The target is a pilus assembly protein from Janibacter, or possibly one domain of it: MLILLLGTQAAMYYHARSVAIGAAADGARAQSLERAAGGDGASAAYSFITQAGGDDVLRGARVNASHSTTSATVTVSGTSMSLIPGWDPSVTQSATVPLERITQ

The starting design is a 74-residue minibinder: PEMLRRMLRFLQFMGRYYANEPVMRGVVRTLAALLERETRKQLREARRRGASRREIEELEAILRGAIELAAAVA

The two are predicted to dock like this:
């Protein structure tokens, strides 16, 4: 029983982190594109999260996309699902991607 | 039983998501086997205590799902 509970909780946390990392990376790549609109990174990150399981894997997901003159950054945060009372592990992951075709 | 159902749903998703990842497939297989064992235990206990038909049916569905998942990721 206890091993099942802890093992499944650890897998939930690991997967939530993996989804957040992938969503941030996908969002940053989308935001780095030559013709990206200001919200395209966030839209791509949310779409990734939805395809990866949505609220079942990353609860209360928030995506923040920004860019500088040289790079696009996407930050994804939320909490993993928890089977342990009183423990709601938070997950925050960021990815930064250079803007496409910076030649200067 | 809700906890077991949540575990099954998550592990089923993990098995599909990591189908091409041998390490994570092994993790899912191990957890599915543990879930099957625990669900059999709880089903046996629920039958012994005369639990409601709804509870018995839910446990039976979870047990079938765990068996199928363990086979799918073996």
């Amino acid at each position: 029983m206890l091993i099942l509970l802890l093992g499944t909780q650890a897998a939930m946390y690991y997967h939530a982190r993996s989804v957040a990392i992938g969503a941030a990376a996908d969002g940053a790549r989308a935001q780095s594109l030559e013709r990206a609109a200001g919200g395209d990174g966030a839209s791509a990150a949310y779409s990734f999260i939805t395809q990866a399981g949505g609220d079942d894997v990353l609860r209360g997901a928030r995506v923040n996309a920004s860019h500088s003159t040289t790079s696009a950054t996407v930050t994804v945060s939320g909490t993993s699902m928890s089977l342990i009372p009183g423990w709601d592990p938070s997950v925050t992951q960021s990815a930064t991607v250079p803007l496409e075709r910076i030649t200067q | 039983p809700e906890m077991l159902r949540r575990m099954l749903r998550f592990l089923q998703f993990m098995g599909r998501y990591y189908a091409n990842e041998p390490v994570m497939r092994g993790v899912v297989r191990t957890l599915a086997a543990l879930l099957e064992r625990e669900t059999r235990k709880q089903l046996r206990e629920a039958r012994r205590r005369g639990a409601s038909r709804r509870e018995i049916e839910e446990l039976e569905a979870i047990l079938r799902g765990a068996i199928e998942l363990a086979a799918a990721v073996a």

The site is largely hydrophobic. It follows the target's N-terminal helix from Leu4 through Thr8 and Met12 to His15, and takes in its Ala52, Asp56, Val57 and Leu83. The binder meets this surface with its first two helices. All structures and binding effects here come from computation, not measurement. Each variant carries swaps in the binder and is compared with the best design so far, called the reference.

## Variant 1: position 10

With tyrosine in place of Phe10, the design ranks lower than the start. In the first helix, Phe10 lies against the target's Thr8, Ala11, Met12 and His15. The added hydroxyl may be hard to accommodate there, but the variant has no reliable modelled pose to show this.

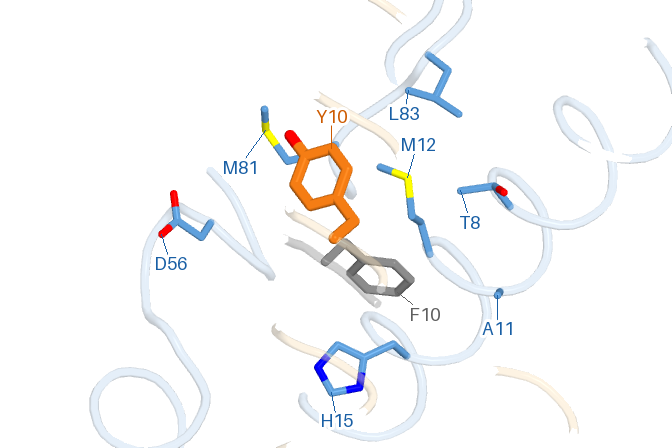
Tyrosine in place of Phe10 near target Thr8, Ala11, Met12 and His15, with the old side chain gray, the new one orange and target residues blue. The close-ups each come from a single predicted structure, whose polar contacts are dashed; the discussion ignores those that don't recur across predictions.

## Variant 2: positions 14 and 35

Phenylalanine in place of Met14, together with tyrosine in place of Leu35, is predicted to diminish binding. Met14 touches target His15, while Leu35, in the second helix, touches target Leu4. Either rigid ring could crowd the interface, though the variant cannot be placed with confidence and the effects cannot be separated.

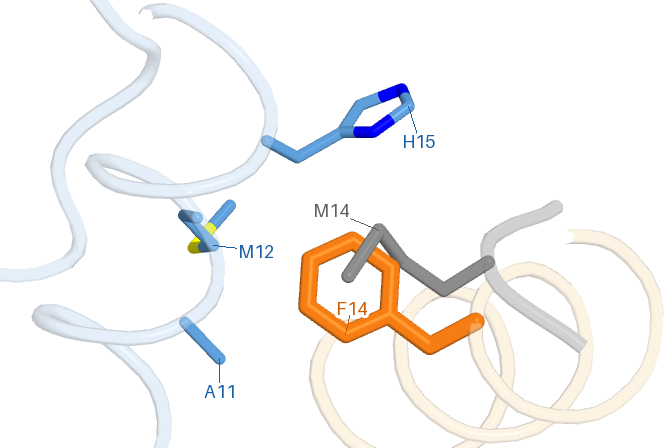
Phenylalanine in place of Met14, near target Ala11, Met12 and His15.

## Variant 3: position 38

Asparagine in place of Glu38 leaves the ranking about level. The shorter, neutral side chain meets target Met1 and Leu4 just as glutamate does, so the charge seems dispensable. Elsewhere, the binder's Leu4 reaches target Met1 and its Phe13 loses target Ala52. The start remains the reference.

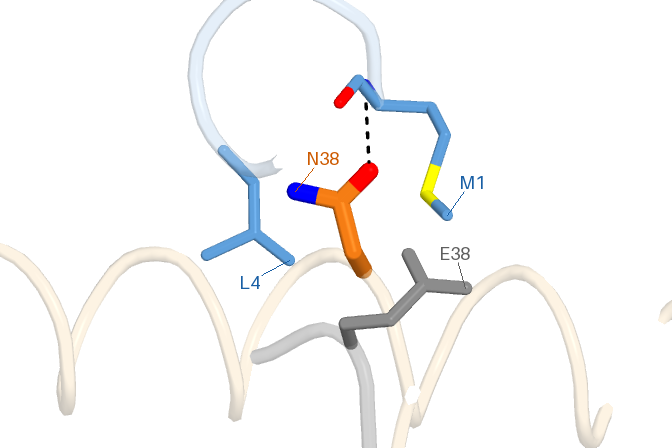
Asparagine in place of Glu38, beside target Met1 and Leu4.

## Variant 4: positions 24, 35 and 38

This variant has tryptophan in place of Met24, phenylalanine in place of Leu35 and proline in place of Glu38, and it ranks far lower. The original residues, all in the second helix, cover the target's Tyr14, Leu4 and Met1. No trustworthy pose emerges. Proline lacks the backbone NH that a helix needs and is a natural suspect, but the larger rings may also contribute.

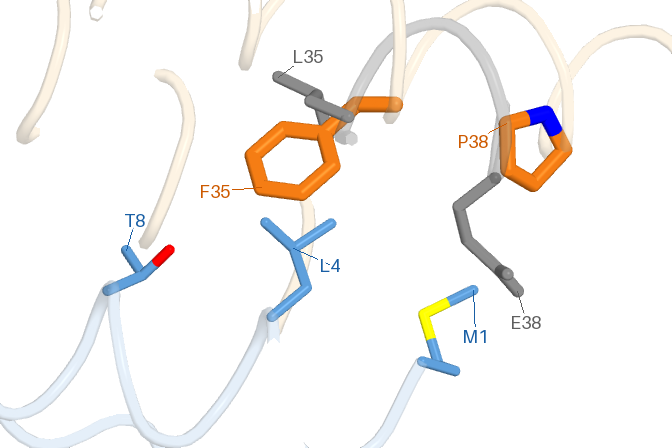
Proline in place of Glu38 and phenylalanine in place of Leu35, near target Met1, Leu4 and Thr8.

## Variant 5: positions 13 and 38

Methionine in place of Phe13, paired with asparagine in place of Glu38, is predicted to boost binding. Phe13 touches target His15, Ala52, Gly53 and Val57, whereas methionine keeps only Val57. However, the binder's Met14 gains target Ala11 and its Tyr17 gains target Val19. Asn38 keeps the glutamate's contacts and makes little difference alone, so the likelier cause is methionine, whose flexibility may let the first helix settle better. This variant becomes the reference.

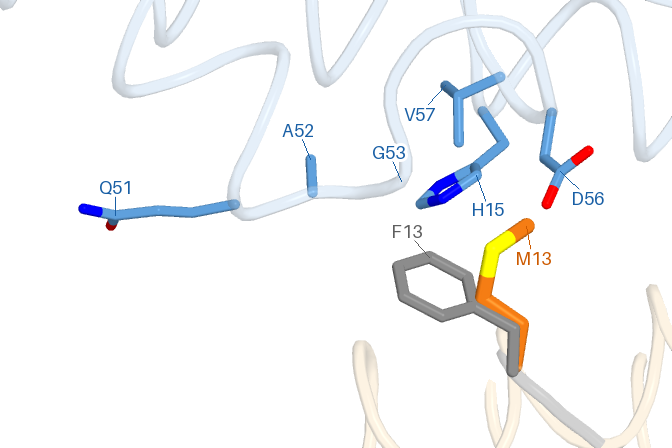
Methionine in place of Phe13, with target His15, Ala52, Gly53 and Val57.

## Variant 6: position 10

On the new reference, tyrosine in place of Phe10 ranks lower. It keeps target Met12 and His15, exchanges target Ala11 for Met81, and forms a hydrogen bond to the backbone of that Met12. The contacts do not explain the decline, although the bond may fail to repay the cost of stripping water from a hydroxyl.

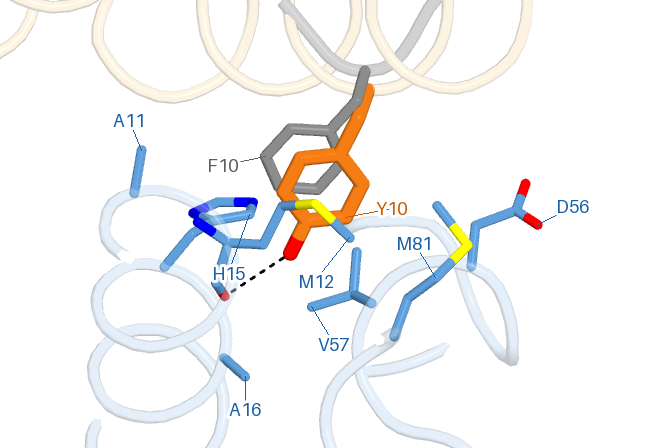
Tyrosine in place of Phe10, among target Ala11, Met12, His15 and Met81.

## Variant 7: position 11

The design ranks higher with phenylalanine in place of Leu11. Leucine has no consistent contact from this first-helix position, but the ring reaches the target's Leu4 and Thr8. It probably buries nonpolar surface that was left uncovered, outweighing the contact that the binder's Phe10 loses with target Ala11. Phe11 is carried forward.

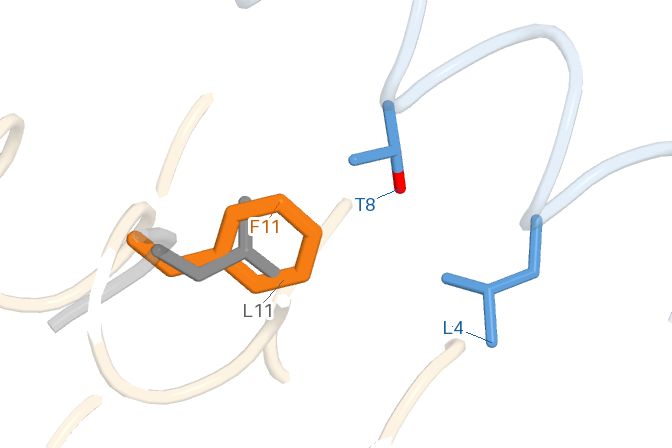
Phenylalanine in place of Leu11, beside target Leu4 and Thr8.

## Variant 8: positions 10 and 11

Predicted binding diminishes with methionine in place of Phe10 and leucine in place of Phe11. Met10 keeps target Met12 but leaves His15 for the target's Met81 and Leu83, while Leu11 holds target Thr8 without Leu4. A salt bridge between the binder's Arg9 and target Asp56 returns but does not compensate. Undoing the previous gain could account for the result, so methionine's share is unknown.

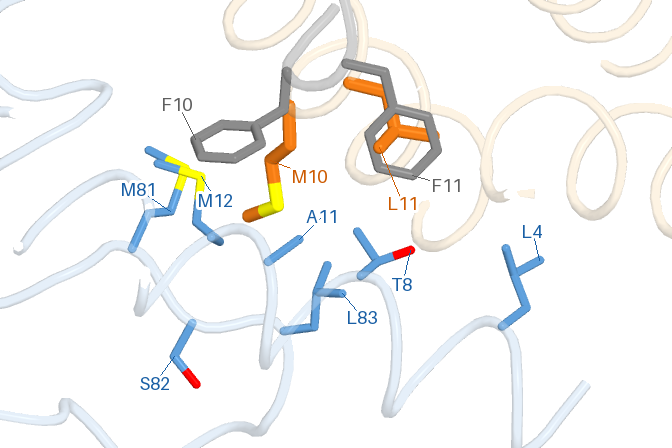
Methionine in place of Phe10 and leucine in place of Phe11, near target Leu4, Thr8, Met12, Met81 and Leu83.

## Variant 9: positions 6, 10 and 37

Phenylalanine in place of Arg6, tyrosine in place of Phe10 and glutamate in place of Arg37 together rank far higher. Arg6 only grazes the target loop from Met81 to Leu83, whereas phenylalanine nestles against target Met12, Met81 and Leu83, a greasy patch well suited to a ring. Tyr10 again bonds to the backbone of target Met12 and reaches Met81. Position 37 makes no lasting contact either way. Elsewhere, the binder's Leu34 gains target Ile3 and its Met7 loses target Leu5.

Since Tyr10 alone ranks lower on both earlier backgrounds, Phe6 is a plausible source of the gain, perhaps in cooperation with the tyrosine one turn away, but no variant isolates it. All three swaps enter the reference.

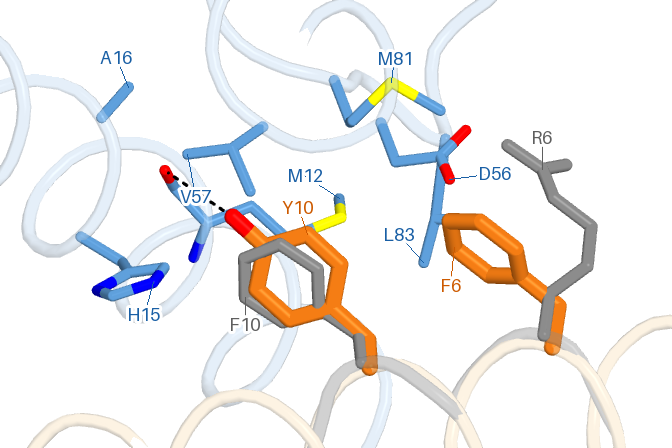
Tyrosine in place of Phe10 and phenylalanine in place of Arg6, with target Met12, His15, Met81 and Leu83.

## Variant 10: position 10

Leucine in place of Tyr10 is predicted to diminish binding sharply. It retains target Met12 but loses the backbone hydrogen bond, along with target His15 and Met81, and the binder's Met7 regaining target Leu5 is little recompense. The position appears to need an aromatic ring's reach. The hydroxyl's own value remains uncertain, because ring and hydroxyl are removed together.

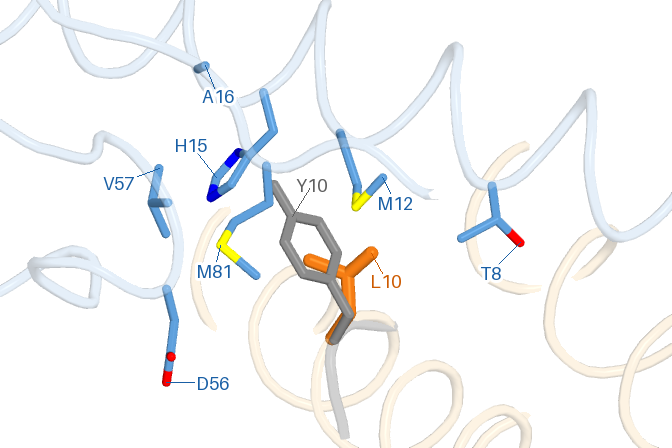
Leucine in place of Tyr10, near target Met12, His15 and Met81.

## Variant 11: position 70

The ranking is essentially unchanged by lysine in place of Ala70. Neither side chain engages the target from this position in the third helix, which presumably explains why a new charge is tolerated. The reference keeps alanine.

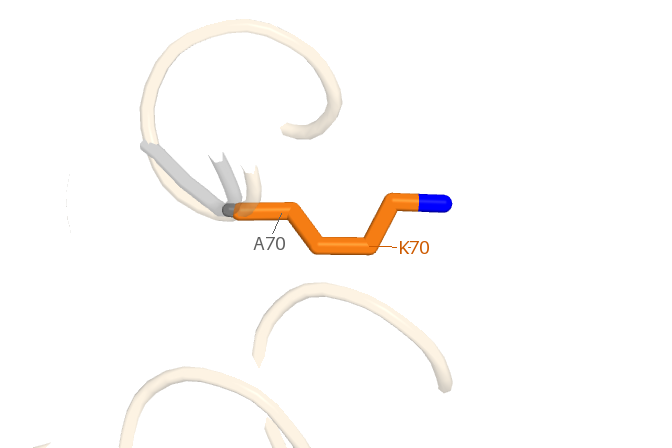
Lysine in place of Ala70, with no target residue close enough to be drawn.

## Variant 12: position 31

A variant with phenylalanine in place of Leu31 ranks lower. Both residues rest on target Gly7, where the lack of a side chain lets the second helix approach closely. The binder's Phe11, Met14 and Leu34 lose target Leu4, Ala11 and Ile3 respectively, although its Met3 and Met7 gain target Leu5 and Phe11 picks up target Ala11. This reshuffling suggests that the ring is too bulky and displaces its neighbours.

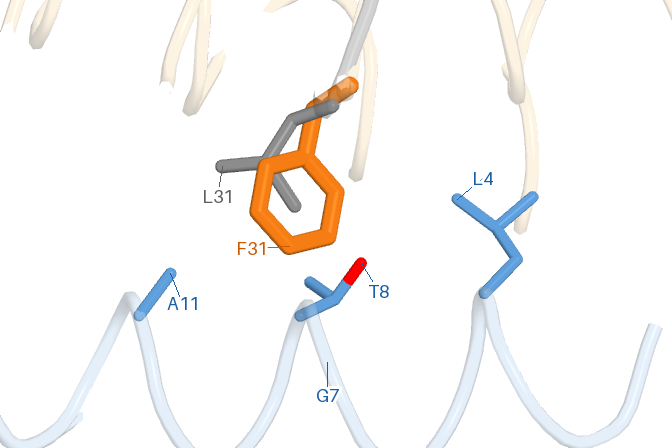
Phenylalanine in place of Leu31, near target Leu4, Gly7, Thr8 and Ala11.

## Variant 13: positions 10 and 11

Combining leucine in place of Tyr10 with tyrosine in place of Phe11 gives a design that ranks far lower. Leu10 again touches only target Met12, while Tyr11 keeps target Leu4 and hydrogen-bonds to target Thr8. Among other shifts, the binder's Tyr17 loses target Phe48 and Ala52. Leu10 causes a large drop by itself, so all that can be said of Tyr11 is that it does not rescue the design.

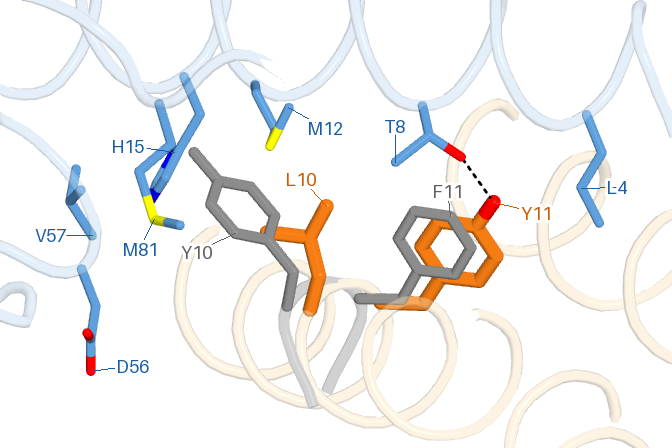
Leucine in place of Tyr10 and tyrosine in place of Phe11, with target Leu4, Thr8, Met12, His15 and Met81.

## Variant 14: positions 11, 17 and 18

Tyrosine in place of Phe11, arginine in place of Tyr17 and phenylalanine in place of Tyr18 are predicted to diminish binding greatly. In the reference, Tyr17 lies among target His15, Val19, Phe48 and Ala52, and Tyr18 hydrogen-bonds to target His15 and Ser18. Arginine would bring charge to a mostly nonpolar patch, phenylalanine cannot make those bonds, and Tyr11 adds polarity beside target Leu4. Without a dependable pose, each explanation is tentative.

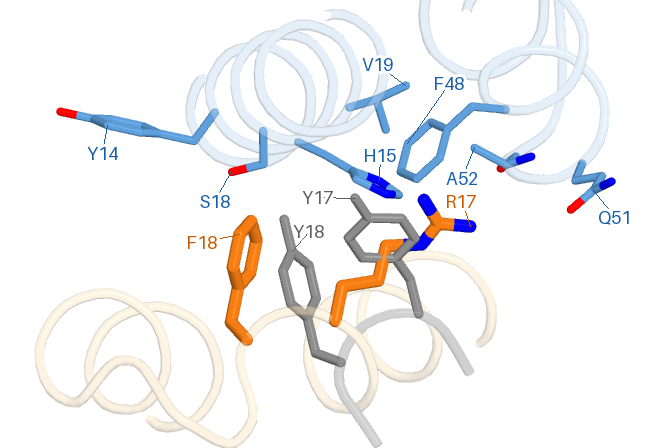
Arginine in place of Tyr17 and phenylalanine in place of Tyr18, near target His15, Ser18, Val19, Phe48 and Ala52.

## Variant 15: positions 3 and 17

With leucine in place of Met3 and asparagine in place of Tyr17, the design ranks much lower. Position 3 only brushes the target in either form. Asn17 keeps target His15 but falls short of its Val19, Phe48 and Ala52. Despite some new contacts elsewhere, the binder's Tyr10 loses its hydrogen bond and its Met13 leaves target Val57. Losing the ring at position 17 is the likelier cause, though the swaps are not separated.

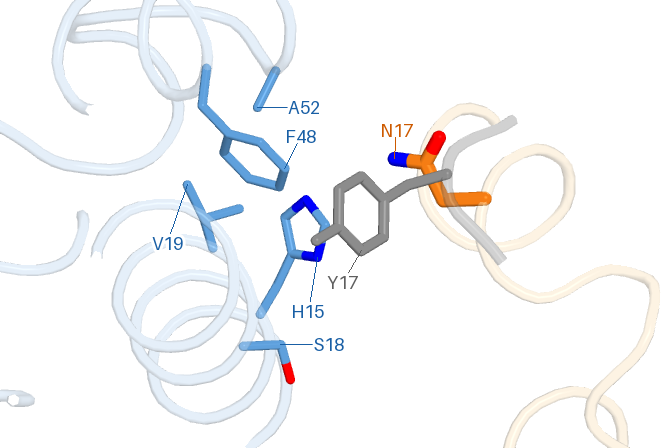
Asparagine in place of Tyr17, with target His15, Val19, Phe48 and Ala52.

## Variant 16: positions 14, 34 and 38

Lysine in place of Met14, tyrosine in place of Leu34 and alanine in place of Asn38 steeply diminish predicted binding. In the reference, Met14 contacts target Ala11 and His15, Leu34 target Ile3, and Asn38 target Met1 and Leu4. The variant's position on the target is uncertain. Burying lysine's charge could be costly, but the added bulk at 34 or the shortened side chain at 38 may matter too.

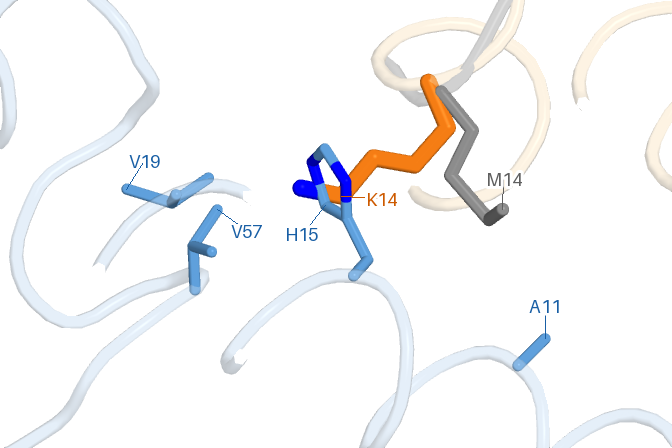
Lysine in place of Met14 near target Ala11 and His15, with the variant laid onto the earlier design's pose.

## Variant 17: position 13

Tyrosine in place of Met13 ranks lower. It keeps target Val57, adds the target's Gly53 and Asp56, and hydrogen-bonds to the aspartate. The binder's Tyr17 also gains a bond to the backbone of target Ser18. These additions do not account for the outcome. As with the original phenylalanine, a rigid ring here may fit less comfortably than methionine despite touching more residues.

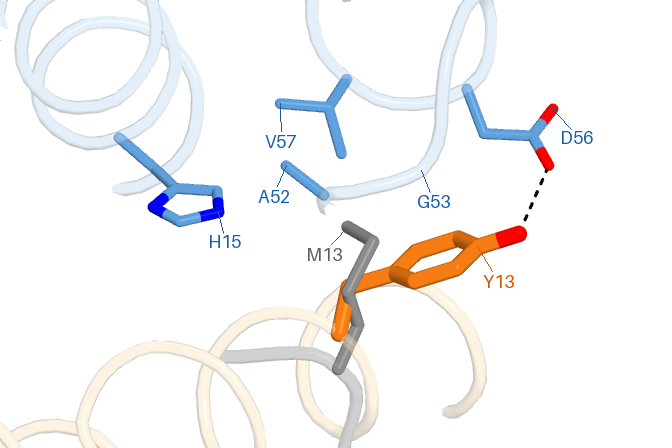
Tyrosine in place of Met13, beside target Gly53, Asp56 and Val57.

## Variant 18: position 17

Serine in place of Tyr17 is predicted to diminish binding. The small side chain scarcely reaches target His15 and abandons its Val19, Phe48 and Ala52, while the binder's Met3 and Met7 gain target Leu5. This single swap supports the inference that the patch needs a large side chain to cover it.

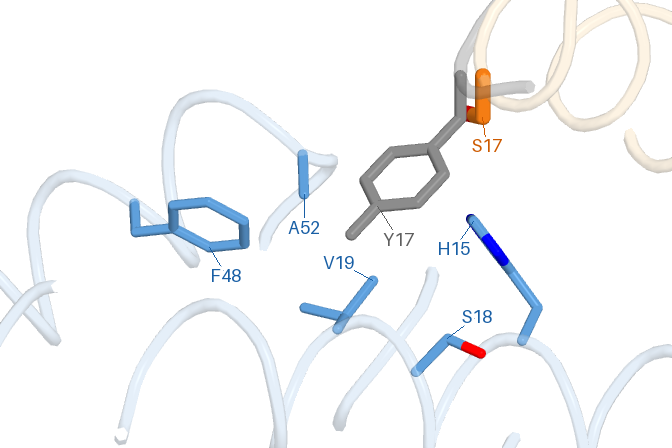
Serine in place of Tyr17, near target His15, Val19, Phe48 and Ala52.

## The resulting design

The best design is variant 9, which ranks far higher than the start and has a confidently predicted interface. It carries Phe6, Tyr10, Phe11, Met13, Glu37 and Asn38.

Its sequence is: PEMLRFMLRYFQMMGRYYANEPVMRGVVRTLAALLEENTRKQLREARRRGASRREIEELEAILRGAIELAAAVA

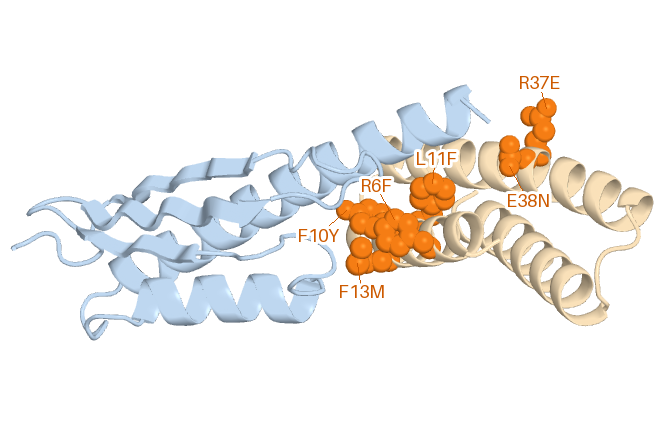
The whole final complex, with the target pale blue, the binder pale orange and side chains that differ from the start as orange spheres.

The predictions favor a binder whose first helix presents aromatic rings to the target's nonpolar patches. The best-supported needs are a ring at position 10 spanning target Met12 and His15, phenylalanine at 11 over target Leu4 and Thr8, and tyrosine at 17 against target Val19, Phe48 and Ala52. Phe6 beside the target's Met81 and Leu83 is favored as part of a combination, and only in that combination does Tyr10 appear in a higher-ranking design. The binder's Tyr18 supplies hydrogen bonds to target His15 and Ser18, though it is never changed alone.

Around these rings, the predictions favor less bulky aliphatic side chains: methionine at 13 against target Val57 and leucine at 31 over target Gly7. The binder's Met7, Met14, Met24, Leu34 and Leu35 complete the surface, with less direct evidence for each, while position 38 accepts glutamate or asparagine and position 70 tolerates lysine. They disfavor rings at 13 and 31, smaller side chains at 10 and 17 and, more tentatively, proline in the second helix or charge at 14 and 17. An extra hydrogen bond or contact is not in itself enough to boost predicted binding.